Substitutions in a minibinder against a Cellvibrio DUF4142 domain-containing protein

The surface covered by the binder was largely helical, with a cluster of acidic side chains beside a stretch of aliphatic and basic ones. It belonged to a DUF4142 domain-containing protein from Cellvibrio, and the binder was a 64-residue minibinder with two helices. All structures and binding outcomes described here were predicted from modelled complexes, and none was measured.

Target sequence: MMKMTKYLMASMFAAVIGTSSSLVMADVDAEDFIEEASAKNISEIEAAKLALDKSTYPAVKTFAQKMITEHSANNTELRSLATRKKVELSDDAELTSKAKAAILKQRDGESFDVAYANNQVSAHKDAIEFYKEAAKSKDNDVRTFAVATLPKIQHHLQDAEKLVGELAKSDTVDTTAEKNN

Starting binder: MKLTEEEIELARELLRDLLSRRYREFRREVDGDDDGEDARYRRRRFRRRFRRAFREFEEYLANQ

In silico complex, binder last:
């Protein structure tokens, strides 16, 4: 029994490796949505906690606190959905956010603040695309959750873009013309 | 924002280690003896986690 399952998984591993360099379009089901949405929430909360710890810039700290508050609330709402669907939340952040956090830990001062803010713009653009696809889900619970969440993520993106602009005005970024935000 | 060469290598090493961990987690679920519904769910979940992790790793490398 386990030998056949093992070979099947090994074959699927090879298939996953082969197909992961291709664009694959699939409907967002409840298991995928809940796992990925919760991982994104954890990613944002962990990044924001790092920013609260390392930044001395008030606008960064204010933004980071808002991210903790609102992504925690979203994860609480997501837990209710997960219970109804009999699905577990992710217990870990996204891999790319862990790599970005490692880089952020190496940076200090203005370099940290700018990198954090730019990461937030990128992460929220990605989250918008994720929630837009979830809003088309055949699963009514997933679709309803995504439609309600999407405008909040869009506001977060606006806040992140404002933060990037504020940091650029404070002259905290490399001042060469080629390196402006 | 430009990453330094040191930062790129740090991220690459970390992602490689994390991807390996996600693969070992998936293998642990596959190699288990339990065939109950909870075990089947966990195998689907960890396979999905590994597949997503691998995609993220490849996309990160392609963009550096």
């Amino acid at each position: 029994m386990m030998k056949m399952t093992k070979y099947l998984m090994a074959s699927m591993f090879a298939a996953v490796i082969g197909t992961s360099s291709s664009l694959v379009m699939a409907d967002v089901d409840a298991e995928d949505f809940i796992e990925e949405a919760s991982a994104k929430n954890i990613s944002e909360i962990e990044a924001a906690k790092l920013a609260l710890d390392k930044s001395t810039y008030p606008a960064v700290k204010t933004f980071a606190q808002k991210m903790i508050t609102e992504h925690s609330a979203n994860n609480t709402e997501l837990r209710s959905l997960a219970t109804r669907k009999k699905v577990e939340l992710s217990d870990d952040a996204e891999l790319t956010s862990k790599a970005k956090a490692a880089i952020l830990k190496q940076r200090d001062g203005e370099s940290f603040d700018v990198a954090y803010a730019n990461n937030q713009v990128s992460a929220h653009k990605d989250a918008i695309e994720f929630y837009k696809e979830a809003a088309k889900s055949k699963d009514n619970d997933v679709r309803t959750f995504a439609v309600a969440t999407l405008p909040k993520i869009q506001h977060h993106l606006q806040d992140a873009e404002k933060l990037v602009g504020e940091l650029a005005k404070s002259d905290t970024v490399d001042t060469t013309a080629e390196k402006n935000n | 924002m430009k990453l330094t060469e040191e930062e790129i290598e740090l991220a690459r090493e970390l992602l490689r280690d994390l991807l390996s961990r996600r693969y070992r987690e998936f293998r642990r679920e596959v190699d288990g003896d339990d065939d109950g519904e909870d075990a089947r769910y966990r195998r689907r979940r960890f396979r999905r986690r590994f597949r997503r992790a691998f995609r993220e790793f490849e996309e990160y490398l392609a963009n550096q």

Initially, the binder's first helix lay along target residues Leu95 to Arg107, while arginines on its second helix faced the acidic cluster. Each trial was compared with the parent sequence, the best design up to that point.

In the first trial, Met1Asn and Ala11Gly ranked higher and were carried forward. The terminal methionine had only grazed the target, whereas Asn1 made a backbone hydrogen bond to target Arg107 and rested against Val114. Position 11, in the first helix, stayed in marginal contact. The binder shifted, bringing Leu15 onto target Thr96 and Leu19 onto target Leu95, although Arg22 lost its salt bridge to target Asp92. A better anchored terminus may have helped, but neither substitution was tested alone.

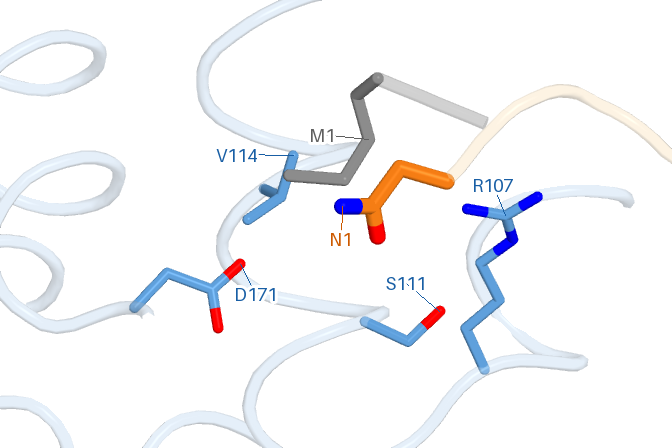
Met1Asn near target Arg107, Ser111 and Val114, with the old side chain in gray, the new one in orange and target residues in blue. In every panel, a dashed line is a polar contact in that particular model; the discussion ignores those that don't recur across predictions.

With Arg22Lys and Glu59Lys, the modelled interaction became weaker. Lys22, in the first helix, lay against target Leu95 as the arginine had, and position 59, in the second, had no persistent partner in either form. The binder moved and Leu15 left target Thr96, but the substituted residues' own contacts did not explain the decline.

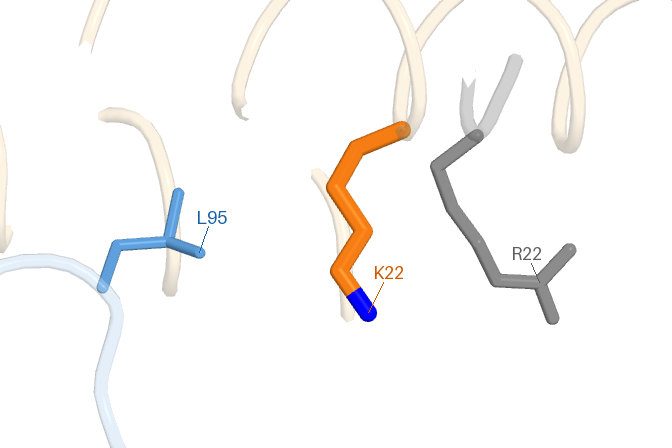
Arg22Lys beside target Leu95.

Lys2Tyr and Tyr60Trp together ranked far lower. Position 2, in the terminal loop, kept its backbone hydrogen bond to target Arg107. In the second helix, Trp60 retained the tyrosine's contact with target Lys100 and its hydrogen bond to Asn119, but packed against Ile103 in place of Asn119. The larger ring may have fitted poorly, though such modest changes hardly accounted for the loss.

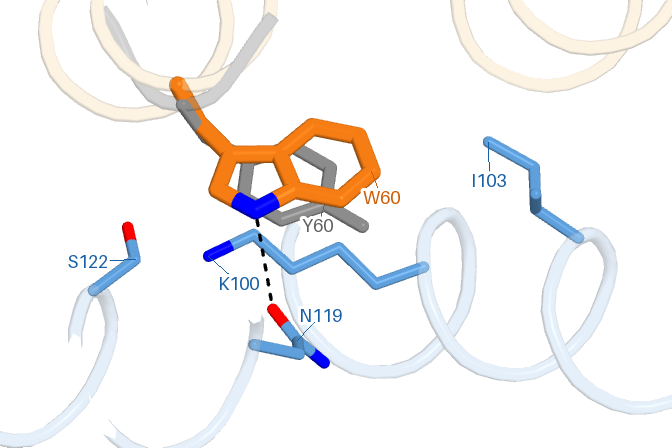
Tyr60Trp among target Lys100, Ile103, Asn119 and Ser122.

The pairing of Leu18Gln with Tyr41Glu was predicted to destabilize the complex greatly. Leu18, in the first helix, had touched target Leu95 and Lys98, and glutamine kept only the latter. In the second helix, Tyr41 had hydrogen-bonded to target Asp29, whereas Glu41 put a negative charge near target Glu31. Lost hydrophobic packing and charge repulsion were both plausible causes.

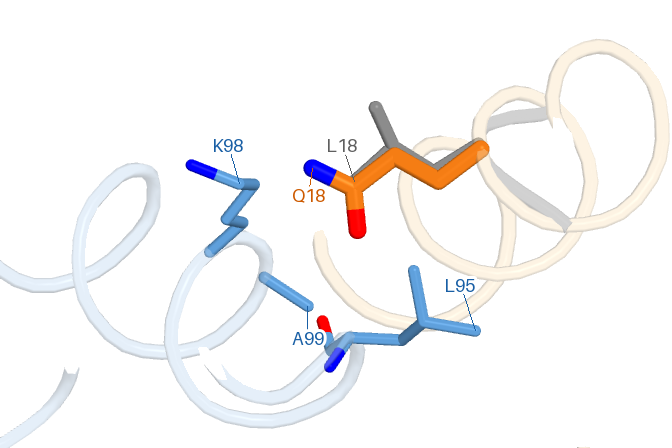
Leu18Gln with target Leu95, Lys98 and Ala99.

The fifth trial, Leu3Gln with Phe57Met, ranked far below the parent sequence. Leu3 in the terminal loop had covered target Ile103, and Phe57 in the second helix had sat against target Thr96, Ala99 and Lys100. The variant could not be placed reliably on the target, so its contacts were unknown. One or both hydrophobic anchors had probably helped to seat the binder.

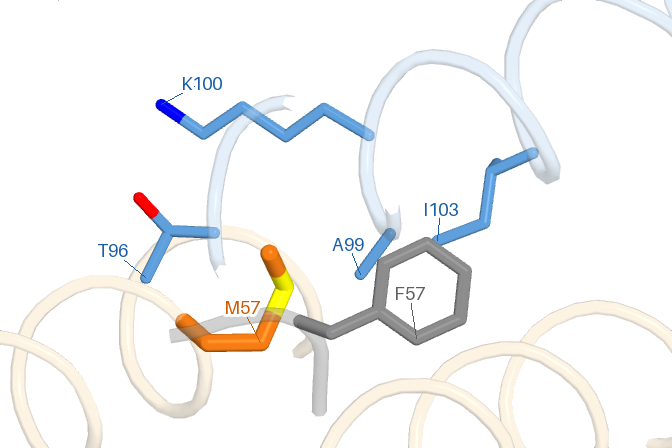
Phe57Met with target Thr96, Ala99, Lys100 and Ile103.

Ile8Lys and Leu14Thr, both in the first helix, strengthened the modelled interaction and entered the parent sequence. Position 8 had no lasting contact before or after. Leu14 had merely brushed target Lys98, Ala99 and Ala102, while Thr14 settled against both alanines. A compact side chain may have suited the shallow surface they formed, although a contribution from Lys8 could not be excluded.

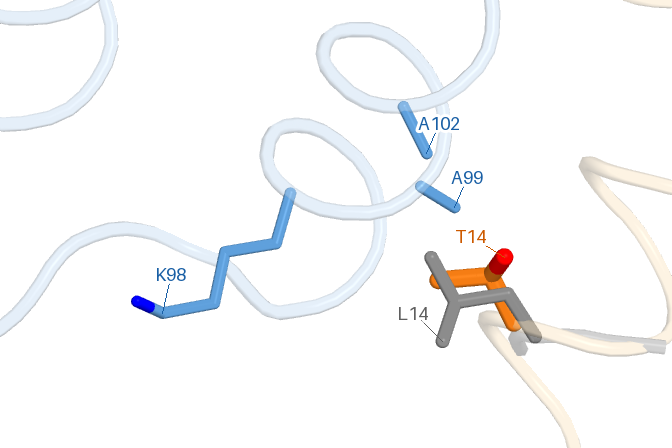
Leu14Thr opposite target Lys98, Ala99 and Ala102.

Combining Arg22Lys with Ala53Asn left the ranking essentially unchanged, and the parent sequence was kept. Lys22 preserved the contact with target Leu95, presumably through its aliphatic stem. Asn53, in the second helix, rested on target Thr96, which alanine had scarcely reached, without evident benefit.

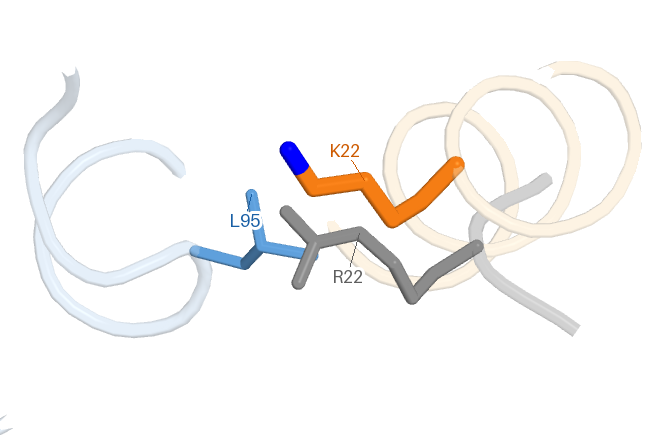
Arg22Lys next to target Leu95.

Glu7Arg and Tyr23Phe, in the first helix, made the modelled interaction much weaker. Glu7 had lain across target Ile103 and formed a salt bridge with Arg107, while Arg7 instead hydrogen-bonded to target Gln106. The binder shifted, separating Asn1 from target Val114 and Lys2 from target Arg107. Since position 23 made no regular contact either way, the charge reversal was the likelier cause.

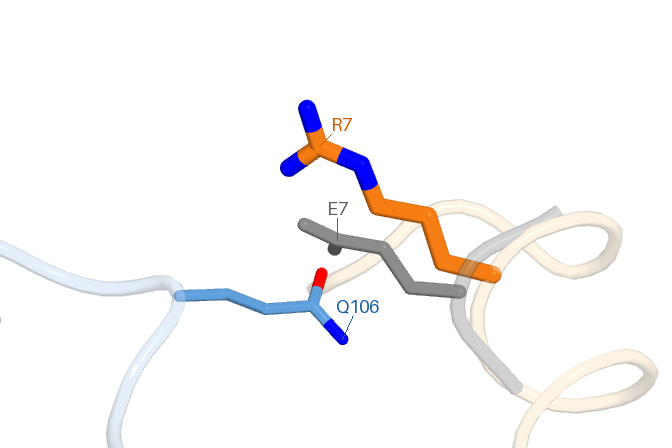
Glu7Arg with target Gln106.

The ninth trial introduced Arg47Gln and Phe50Tyr into the second helix and ranked about level with the parent sequence, which was retained. Position 47 did not engage the target in either form, and tyrosine gave up only a glancing contact with target Met12. Both positions appeared peripheral.

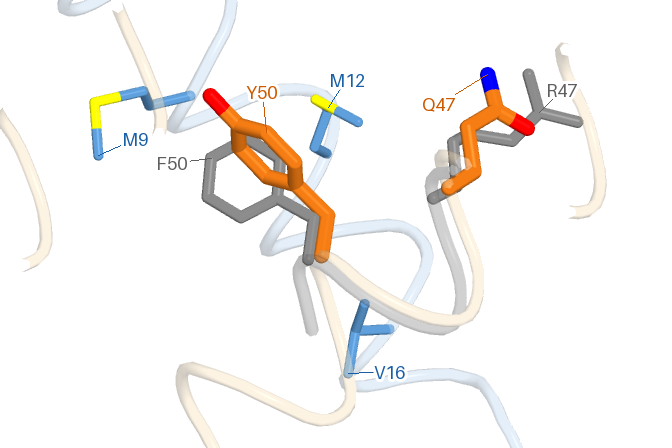
Phe50Tyr and Arg47Gln, shown with target Met9, Met12 and Val16.

Asn1Lys with Arg22Lys was predicted to leave the complex about as stable as before, and neither was adopted. Lys1 kept the backbone hydrogen bond to target Arg107 but lost the asparagine's hydrogen bond to target Ser111 and its packing against Val114, suggesting that these contacts were dispensable. Lys22 again met target Leu95. Its presence in two neutral pairs pointed tentatively to Glu59Lys as the liability in the second trial, although the parent sequence had since changed.

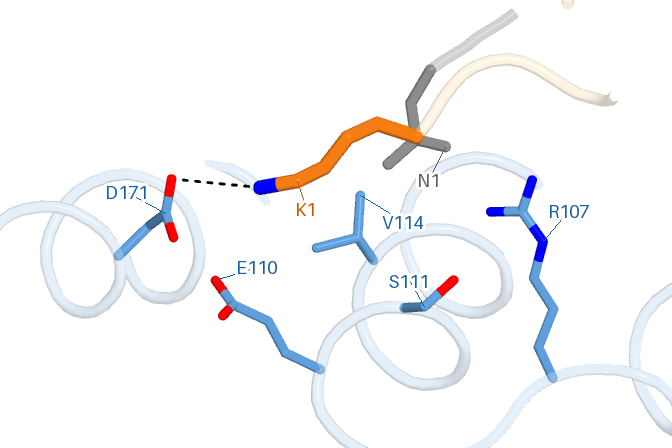
Asn1Lys near target Arg107, Ser111 and Val114.

The variant carrying Lys2Phe and Glu7Ala ranked far lower. Phe2 no longer made the backbone hydrogen bond to target Arg107, and Ala7, short and uncharged, lost the salt bridge and most of its contact with target Ile103. As the binder moved, Leu10 left target Gln106 and Thr14 left target Ala102. Removing two links to the same arginine probably loosened this end of the interface.

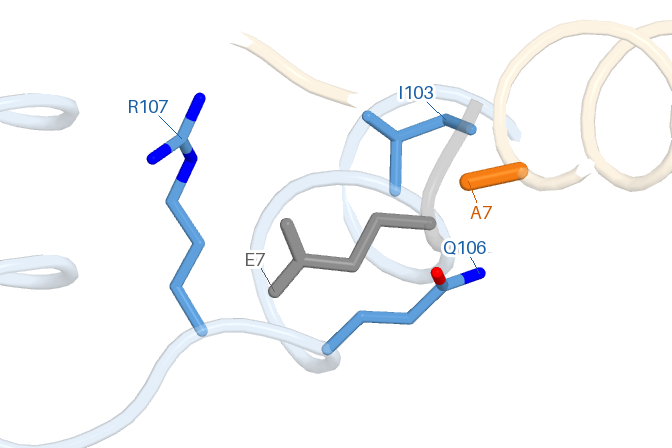
Glu7Ala with target Ile103, Gln106 and Arg107.

Phe54Ile and Tyr60Gln, in the second helix, were predicted to destabilize the complex. Isoleucine lost the phenylalanine's contact with target Met9. In a shifted pose, Gln60 still lay against target Lys100 and Ser122 and formed hydrogen bonds to Lys100 and Asp126, but gave up both packing and hydrogen bonding with Asn119. The new polar contacts apparently did not compensate for losing one or both aromatic rings.

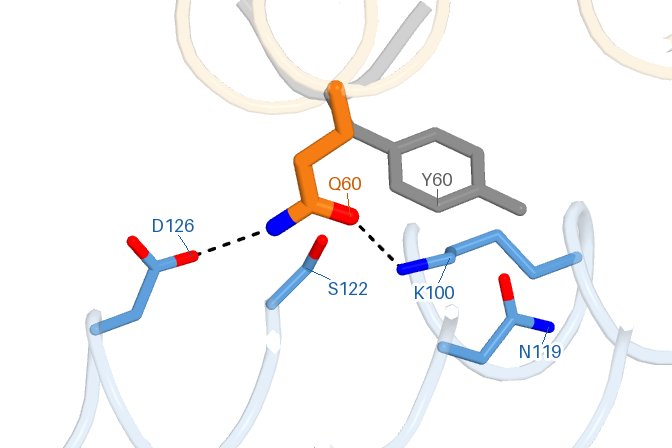
Tyr60Gln among target Lys100, Asn119, Ser122 and Asp126.

After Glu7Phe and Arg16Phe were placed in the first helix, the modelled interaction was much weaker. Position 16 had no consistent partner before or after. Phe7 packed against target Ile103 and Gln106 but could not form the salt bridge, and the displaced binder lost the bond from Lys2 to target Arg107. Hydrophobic contact thus seemed a poor replacement for the charge.

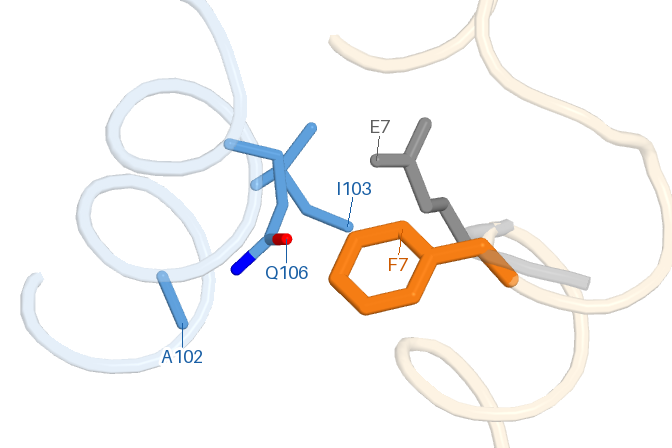
Glu7Phe with target Ala102, Ile103 and Gln106.

The fourteenth trial, Glu7Met with Arg22Glu, ranked lower. Met7 touched target Gln106 instead of Ile103 and Arg107, and Glu22 only skimmed target Leu95. The pose changed, costing the binder contacts at Lys2, Leu15 and Leu18. Either substitution could have contributed, but every variant lacking Glu7 had fallen in rank. New contacts, including a salt bridge from Arg44 to target Asp32, may have softened this decline.

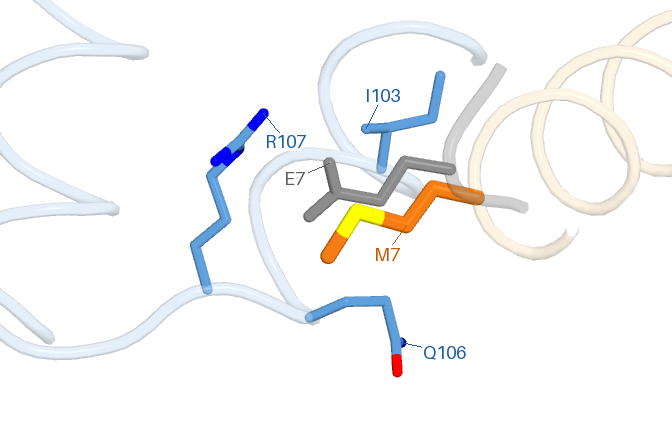
Glu7Met with target Ile103, Gln106 and Arg107.

Arg45Lys and Glu56Gln, in the second helix, made no appreciable difference to the ranking and were not kept. Lys45 maintained salt bridges to target Asp32 and Glu35, while losing the one to Glu31 and the arginine's packing. Gln56 removed a negative charge near target Asp126. Either both changes were minor, or a loss and a gain cancelled.

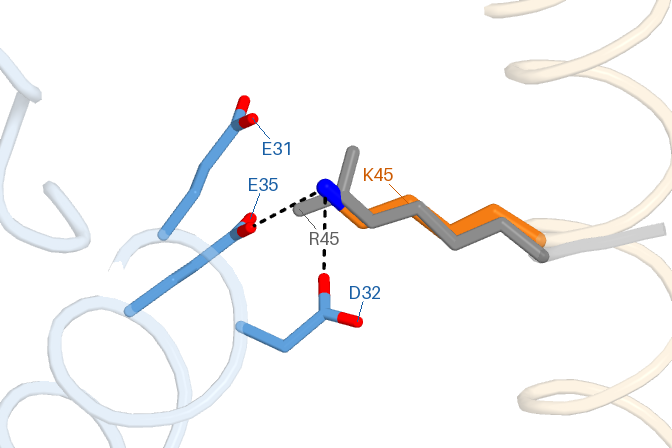
Arg45Lys facing target Glu31, Asp32 and Glu35.

The best design overall came from the sixth trial and carried Met1Asn, Ile8Lys, Ala11Gly and Leu14Thr. It ranked far higher than the starting binder, and its interface was modelled with confidence.

Final binder: NKLTEEEKELGRETLRDLLSRRYREFRREVDGDDDGEDARYRRRRFRRRFRRAFREFEEYLANQ

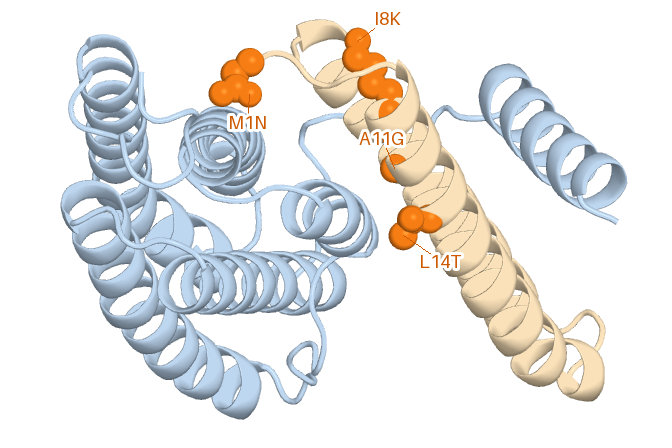
The final complex, with the target in pale blue, the binder in pale orange and side chains that differ from the start as orange spheres.

Because substitutions came in pairs, preferences at single positions remained inferences. The predictions most consistently favored glutamate at binder position 7, paired with target Arg107 alongside backbone hydrogen bonds from positions 1 and 2. They also favored hydrophobic cover from Leu3 on target Ile103, Leu18 on target Leu95 and Phe57 on target Thr96 and Ala99, with compact Thr14 against the target's alanines. The preferred second helix kept Phe54 on target Met9 and Tyr60 at target Asn119, and presented positive charges at positions 45, 48, 49 and 52 to target Glu31, Asp32, Glu35 and Glu36. Lysine appeared tolerable at binder positions 1, 22 and 45. The predictions disfavored variants that removed Glu7, put glutamine in place of the contacting leucines 3 or 18, brought an acid toward the acidic cluster, placed an aromatic ring at position 2, or exchanged Tyr60 for tryptophan or glutamine.